Heavy- and light-chain mutations against a tetratricopeptide repeat protein

The target is a tetratricopeptide repeat protein from Mucilaginibacter, possibly one domain of it: MKTLILVLLIIYSAWQTETFEQSYQEGFAFLQARNFQSAIAKFKYSYKINRNYKTAYYIALCYSRMHSVDSCKKYAQIVMNDSQTPANYKLESRNMYNSTQSNISVSGRMESETDK
The starting design is an antibody Fv, with each chain numbered sequentially from its first residue: VH: EVQLQQSGTVLARPGASVKMSCEASGYTFTSYVIHWLKKRPGQGLEWIGTISPLVDHTSYNQRFKGKAKLTAVTSTSTAYMELSSLTNEDSAVYYCTRQDITEHYSEILAYWGQGTTLTVSS VL: DIQMTQTTSSLSASLGDRVTISCRASQDISKFLTWYQQKPDGTVKLLIYYASNLYSGVPSRFSGSGSGTDYSLTISNLEQEDVANYFCQQSESEPFTFGGGTKLEIK

The structures and the outcomes below were all computed, not measured, so experiments might tell a different story.

The first candidate carried Y to F at heavy-chain position 32, in CDR-H1. The original tyrosine made only slight contact with the target's Q32. The mutation is predicted to be neutral, and the starting design stayed the working design. F32 sat just as lightly against Q32, although the pose shifted. The two side chains differ by one hydroxyl, which probably had little to do at such a loose contact.

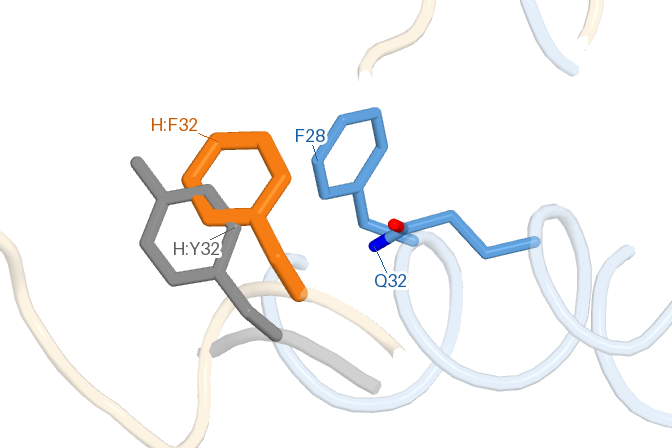
Heavy-chain Y32F near the target's F28 and Q32, with the old side chain in gray, the new one in orange and target residues in blue. These views use one predicted model apiece and draw its polar contacts as dashes; the discussion ignores those that don't recur across predictions.

The second candidate moved to the light chain, with K to Q at position 31 in CDR-L1. This lysine lay near the target's E113 but touched it only slightly. Predicted affinity was about the same, so the working design did not change. Q31 had no lasting contact with the target in the shifted pose. Lysine and glutamate carry opposite charges, but a contact that slight probably gave the interface little to lose.

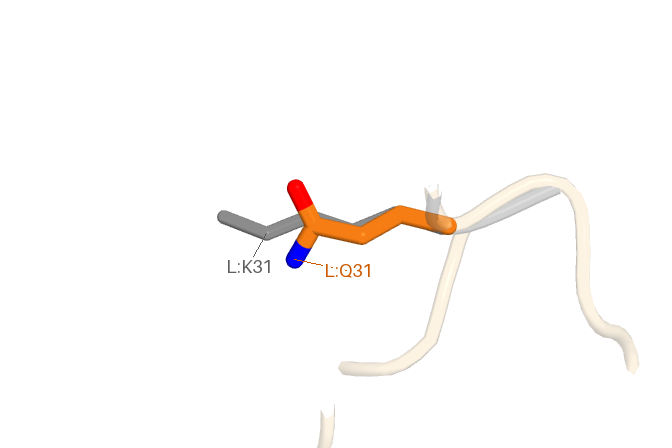
Light-chain K31Q, with the old binder laid onto the new pose and no target residue close enough to be drawn.

Next came V to Y at heavy-chain position 55, in CDR-H2. V55 packed against the target's E26, A29 and F30. The larger aromatic ranked level with valine, and the working design was kept. Y55 held on to F30 alone. Around it, heavy-chain Y32 gained packing on F28 and Q99 a hydrogen bond to Q32, while S31 exchanged its backbone bond to Q32 for a hydrogen bond to Q25. L54 and H57 each lost a contact. These gains and losses may roughly have cancelled.

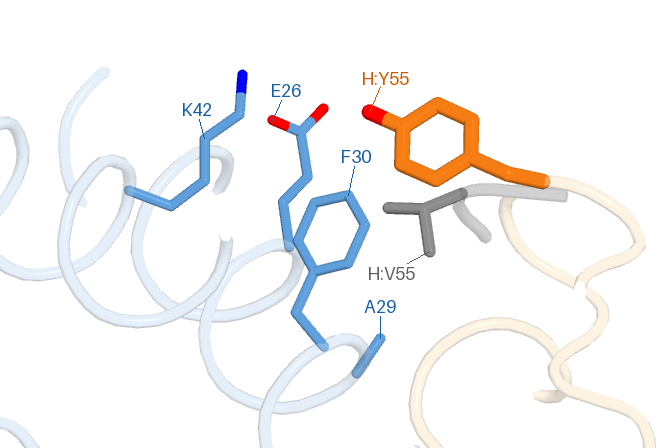
Heavy-chain V55Y near the target's E26, A29, F30 and K42.

The fourth candidate replaced Y with A at heavy-chain position 105, in CDR-H3. The tyrosine side chain hydrogen-bonded to the backbone of the target's L31 and Q32 and packed on L31 and L61. The model expected neither a stronger nor a weaker binder, and the working design stood. A105 kept only the L61 contact, while neighboring I101 picked up packing on L31. That may have made up part of the loss, but the contacts do not fully explain why so large a truncation cost so little.

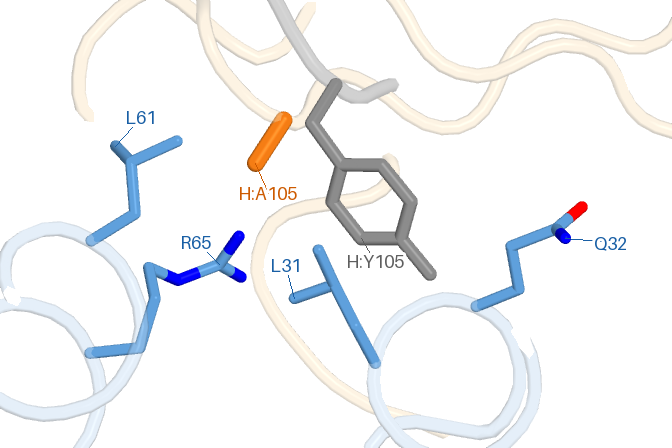
Heavy-chain Y105A near the target's L31, Q32, L61 and R65.

Another CDR-H3 mutation followed, Q to T at heavy-chain position 99. Q99 made slight contact with the target's Q32. This too is predicted to be neutral, leaving the working design in place. T99 formed a hydrogen bond to Q32 in a shifted pose. Both side chains are polar, so the extra bond was probably worth little overall.

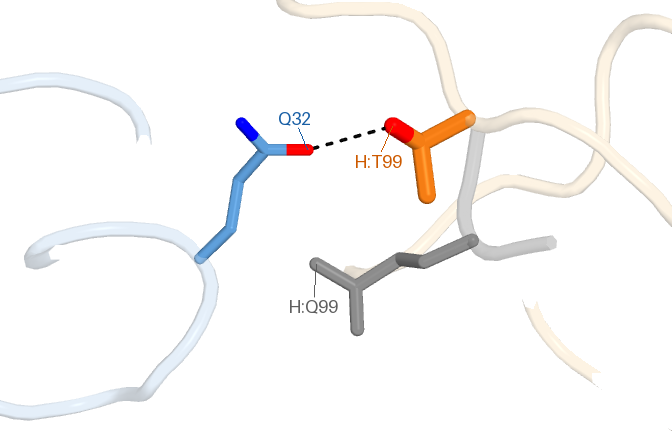
Heavy-chain Q99T beside the target's Q32.

The sixth candidate combined three heavy-chain mutations: S to A at position 31, V to G at position 55 and E to I at position 107. S31 made a backbone hydrogen bond to the target's Q32, V55 packed on E26, A29 and F30, and E107 formed a salt bridge with R34. Predicted affinity was far lower, and the candidate was dropped. The model could not place it on the target with any confidence, so there are no new contacts to read. Isoleucine has no charge to offer R34, and glycine has no side chain to pack, so either could have contributed. The combination does not show which mutation mattered most.

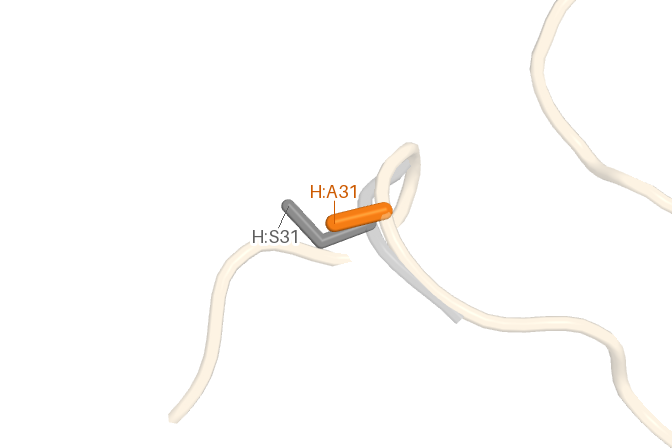
Heavy-chain S31A, with the variant laid onto the earlier design's pose and no target residue close enough to be drawn.

The light chain was changed again with Y to V at position 50, in CDR-L2. Y50 packed on the target's E113. The candidate ranked about level, and the working design remained as it was. V50 had no lasting contact, and heavy-chain H57 lost its packing on N35 as the pose shifted. The contact with E113 apparently contributed little to predicted binding.

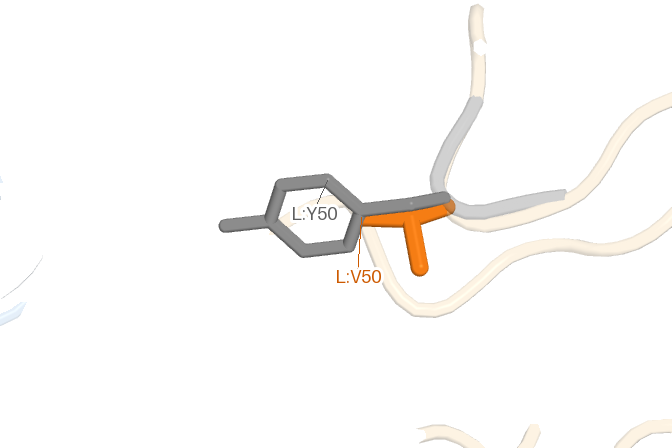
Light-chain Y50V, with the old binder laid onto the new pose and no target residue close enough to be drawn.

Heavy-chain position 31 then went from S to E. S31 touched the target through its backbone, which hydrogen-bonded to Q32. The mutation is predicted to be beneficial, and E31 was carried into the working design. The backbone bond to Q32 was still there, and the glutamate side chain made no listed contact of its own. The pose shifted, but the contacts do not explain the gain.

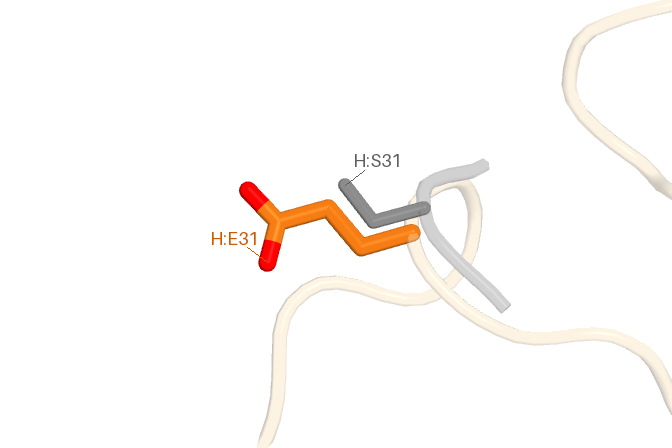
Heavy-chain S31E, with no target residue close enough to be drawn.

With E31 in place, the next candidate had L to R at heavy-chain position 54, in CDR-H2. L54 packed on the target's Q25, E26 and A29. Arginine is expected to make a weaker binder here, so leucine was retained. R54 still reached Q25 and E26 but lost A29, and H57 lost its packing on F30 and N35. A charged side chain is a poorer match than leucine for nonpolar A29, which may be part of the reason, even with the acidic E26 close by.

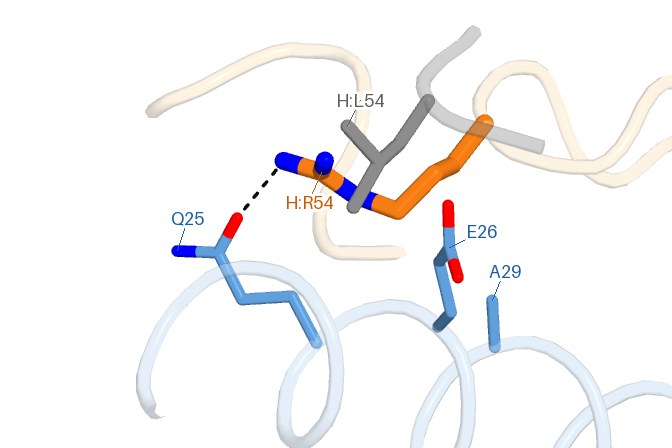
Heavy-chain L54R near the target's Q25, E26 and A29.

Then I became E at heavy-chain position 101, in CDR-H3. I101 packed on the target's F28 and Q32. The candidate ranked far lower and was not carried forward. E101 had no lasting contact with the target. New contacts appeared elsewhere, including heavy-chain H104 packing on Y57, but they did not make up the difference. Placing a negative charge where a greasy side chain had met F28 is the likely problem.

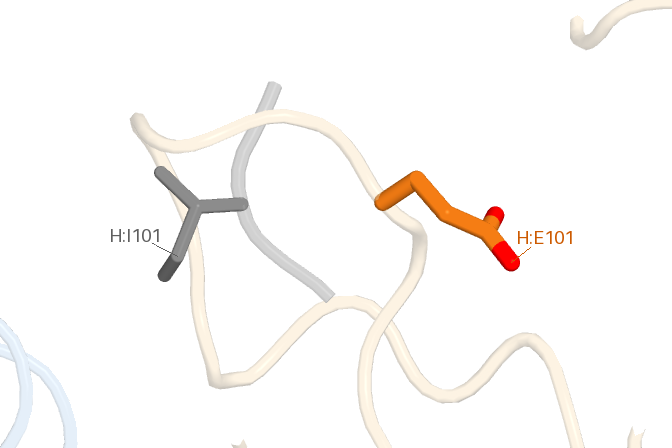
Heavy-chain I101E, with the old binder laid onto the new pose and no target residue close enough to be drawn.

Farther along the same loop, heavy-chain position 104 changed from H to F. H104 packed on the target's E92 and hydrogen-bonded to it. Predicted affinity was higher, and F104 joined E31 in the working design. The phenylalanine packed on N88, Y89 and E92, and its backbone hydrogen-bonded to Y57. Nearby, heavy-chain E103 gained a hydrogen bond to N88. A nonpolar aromatic ring probably suits the surface around Y89 better than histidine does, even at the cost of the bond to E92.

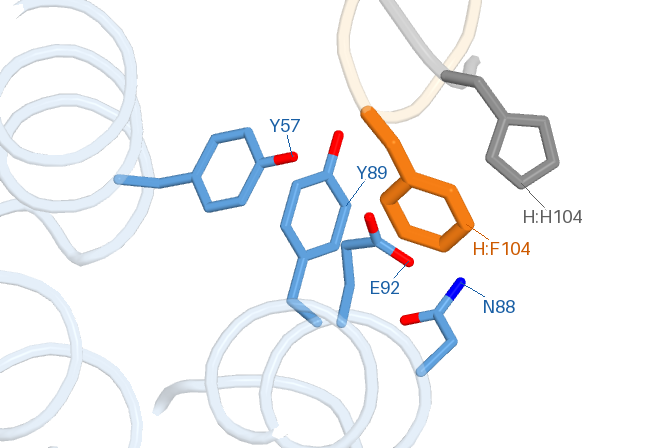
Heavy-chain H104F near the target's Y57, N88, Y89 and E92.

The next candidate changed three heavy-chain positions at once: Y to L at 32, V to P at 33 and Y to L at 105. Y32 lightly touched the target's F28 and Q32. V33 packed on Q32 and bonded to it through its backbone. Y105 packed on F28, L31, Y58 and L61, and its side chain hydrogen-bonded to the backbone of Q32. Together the mutations are predicted to be strongly deleterious, and the working design was unchanged. Again the model found no trustworthy placement. Rigid proline at a position whose backbone bonds to the target is one plausible cause, but the three effects cannot be separated.

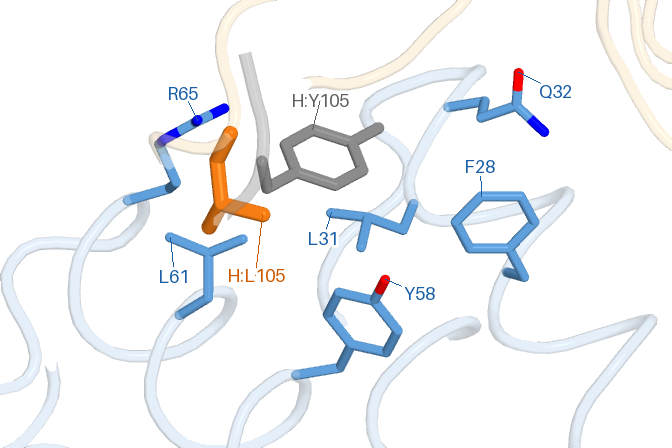
Heavy-chain Y105L, with the variant laid onto the earlier design's pose, near the target's F28, L31, Q32, Y58, L61 and R65.

E to D at heavy-chain position 107 came next. In the working design, E107 formed salt bridges with both R34 and R65 of the target. The aspartate version ranks lower, so glutamate stayed. D107 kept the bridge to R65 but lost the one to R34. The charge is the same and the side chain is shorter, so reach is the likely difference. Other contacts shifted too, with F104 losing its backbone bond to Y57.

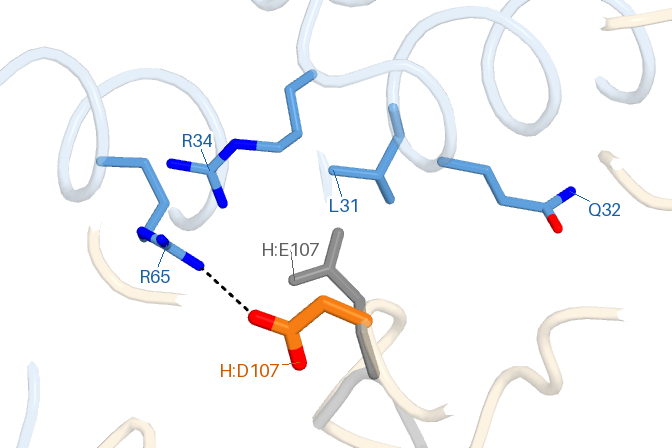
Heavy-chain E107D near the target's L31, Q32, R34 and R65.

The following candidate combined V to T at heavy-chain position 33, F to H at heavy-chain position 104 and E to L at light-chain position 94. V33 packed on the target's Q32 and bonded to it through its backbone, F104 covered N88, Y89 and E92, and light-chain E94 packed on R34. This is expected to be a far weaker binder, and none of the three was kept. T33 lost the backbone bond, H104 was left with a slight touch on E92, and L94 still packed on R34. Shrinking the aromatic contact at 104 probably hurt, though the shares of the three mutations are unknown.

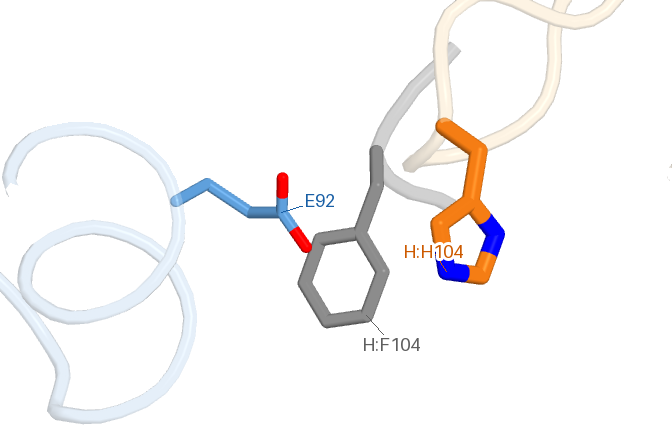
Heavy-chain F104H near the target's E92, with the old binder laid onto the new pose.

Another heavy-chain trio had Y to H at position 32, I to F at position 101 and F to H at position 104. Y32 lightly touched the target's F28 and Q32, I101 packed on the same pair, and F104 held its place over N88, Y89 and E92. Predicted affinity fell a long way, and the working design stayed put. F101 packed on F28 and L31, so it remained in nonpolar surroundings. H104 kept only E92, and E103 lost its contacts with N88 and Y89. The smaller contact around position 104 is again a reasonable suspect, but not an isolated one.

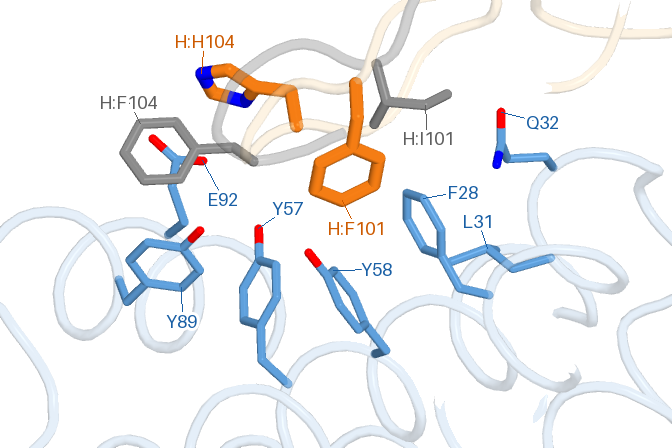
Heavy-chain I101F and F104H near the target's F28, L31, Q32, Y57, Y58, Y89 and E92.

Heavy-chain position 31 was then changed from E to S, with F104 still in place. E31 bonded to the target's Q32 through its backbone. The mutation is predicted to be strongly deleterious, so E31 remained. S31 made the same backbone bond. Elsewhere, Q99 lost its hydrogen bond to Q32 and F104 its backbone bond to Y57, while Y105 gained packing on Q32. Those losses may matter, but nothing at position 31 itself explains so large a drop.

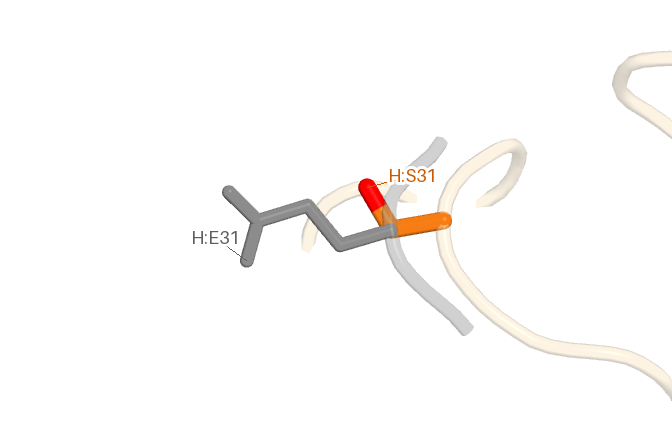
Heavy-chain E31S, with no target residue close enough to be drawn.

The next candidate paired E to S at heavy-chain position 31 with I to F at heavy-chain position 101 and E to Y at light-chain position 94. E31 offered its backbone bond to the target's Q32, I101 packed on F28 and Q32, and light-chain E94 packed on R34. The combination is expected to be a stronger binder, and all three mutations entered the working design. S31 kept the backbone bond, F101 stayed on F28 and Q32, and Y94 stayed on R34. Heavy-chain T50 and S59 both gained contact with A33. Aromatic rings can pack well against F28 and against arginine, which may have helped, but neither F101 nor Y94 was tested alone.

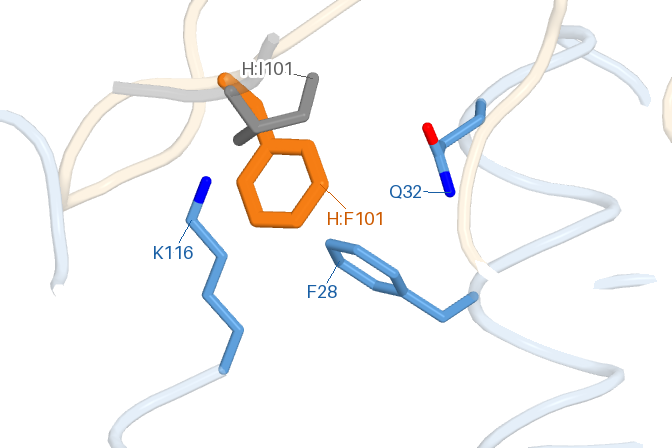
Heavy-chain I101F near the target's F28, Q32 and K116, with the old binder laid onto the new pose.

That last candidate is the best overall, and it ranks far higher than the starting design. It differs from the start by F101 and F104 in the heavy chain and Y94 in the light chain, with heavy-chain position 31 back to serine: VH: EVQLQQSGTVLARPGASVKMSCEASGYTFTSYVIHWLKKRPGQGLEWIGTISPLVDHTSYNQRFKGKAKLTAVTSTSTAYMELSSLTNEDSAVYYCTRQDFTEFYSEILAYWGQGTTLTVSS VL: DIQMTQTTSSLSASLGDRVTISCRASQDISKFLTWYQQKPDGTVKLLIYYASNLYSGVPSRFSGSGSGTDYSLTISNLEQEDVANYFCQQSESYPFTFGGGTKLEIK

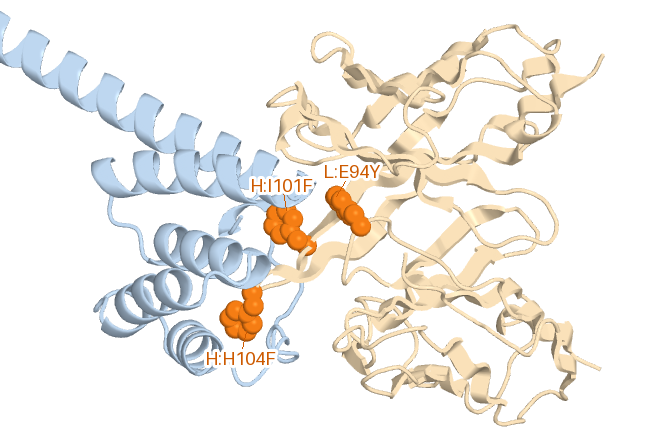
The whole final complex, with the target in pale blue, the binder in pale orange and the side chains that differ from the start as orange spheres.

The predictions favor a binder that reads this target mainly through its heavy chain, with the light chain helping at R34. Position 104 wants a nonpolar aromatic over N88, Y89 and E92: phenylalanine beat histidine directly, and both combinations that restored histidine fell far behind. Position 101 wants a greasy side chain against F28. Isoleucine and phenylalanine both appear in good designs, while glutamate is one to avoid. Position 107 wants a negative charge with glutamate's reach toward R34, since aspartate did worse. Position 54 favors leucine over arginine beside A29.

Other lessons are looser. Heavy-chain position 55 accepted valine or tyrosine, and position 105 tolerated alanine in the starting design, though glycine and leucine there each belonged to combinations that failed. Valine at 33 is the safe choice, because threonine and proline appeared only in failed combinations. Position 31 depends on its partners: glutamate beat serine in both single swaps, yet the best design has serine alongside F101 and Y94. Light-chain Y94 looks promising on R34, but its own share is unknown. Heavy-chain positions 32 and 99 and light-chain positions 31 and 50 accepted the single mutations tried there with little predicted effect, so they seem less pressing places to look for gains.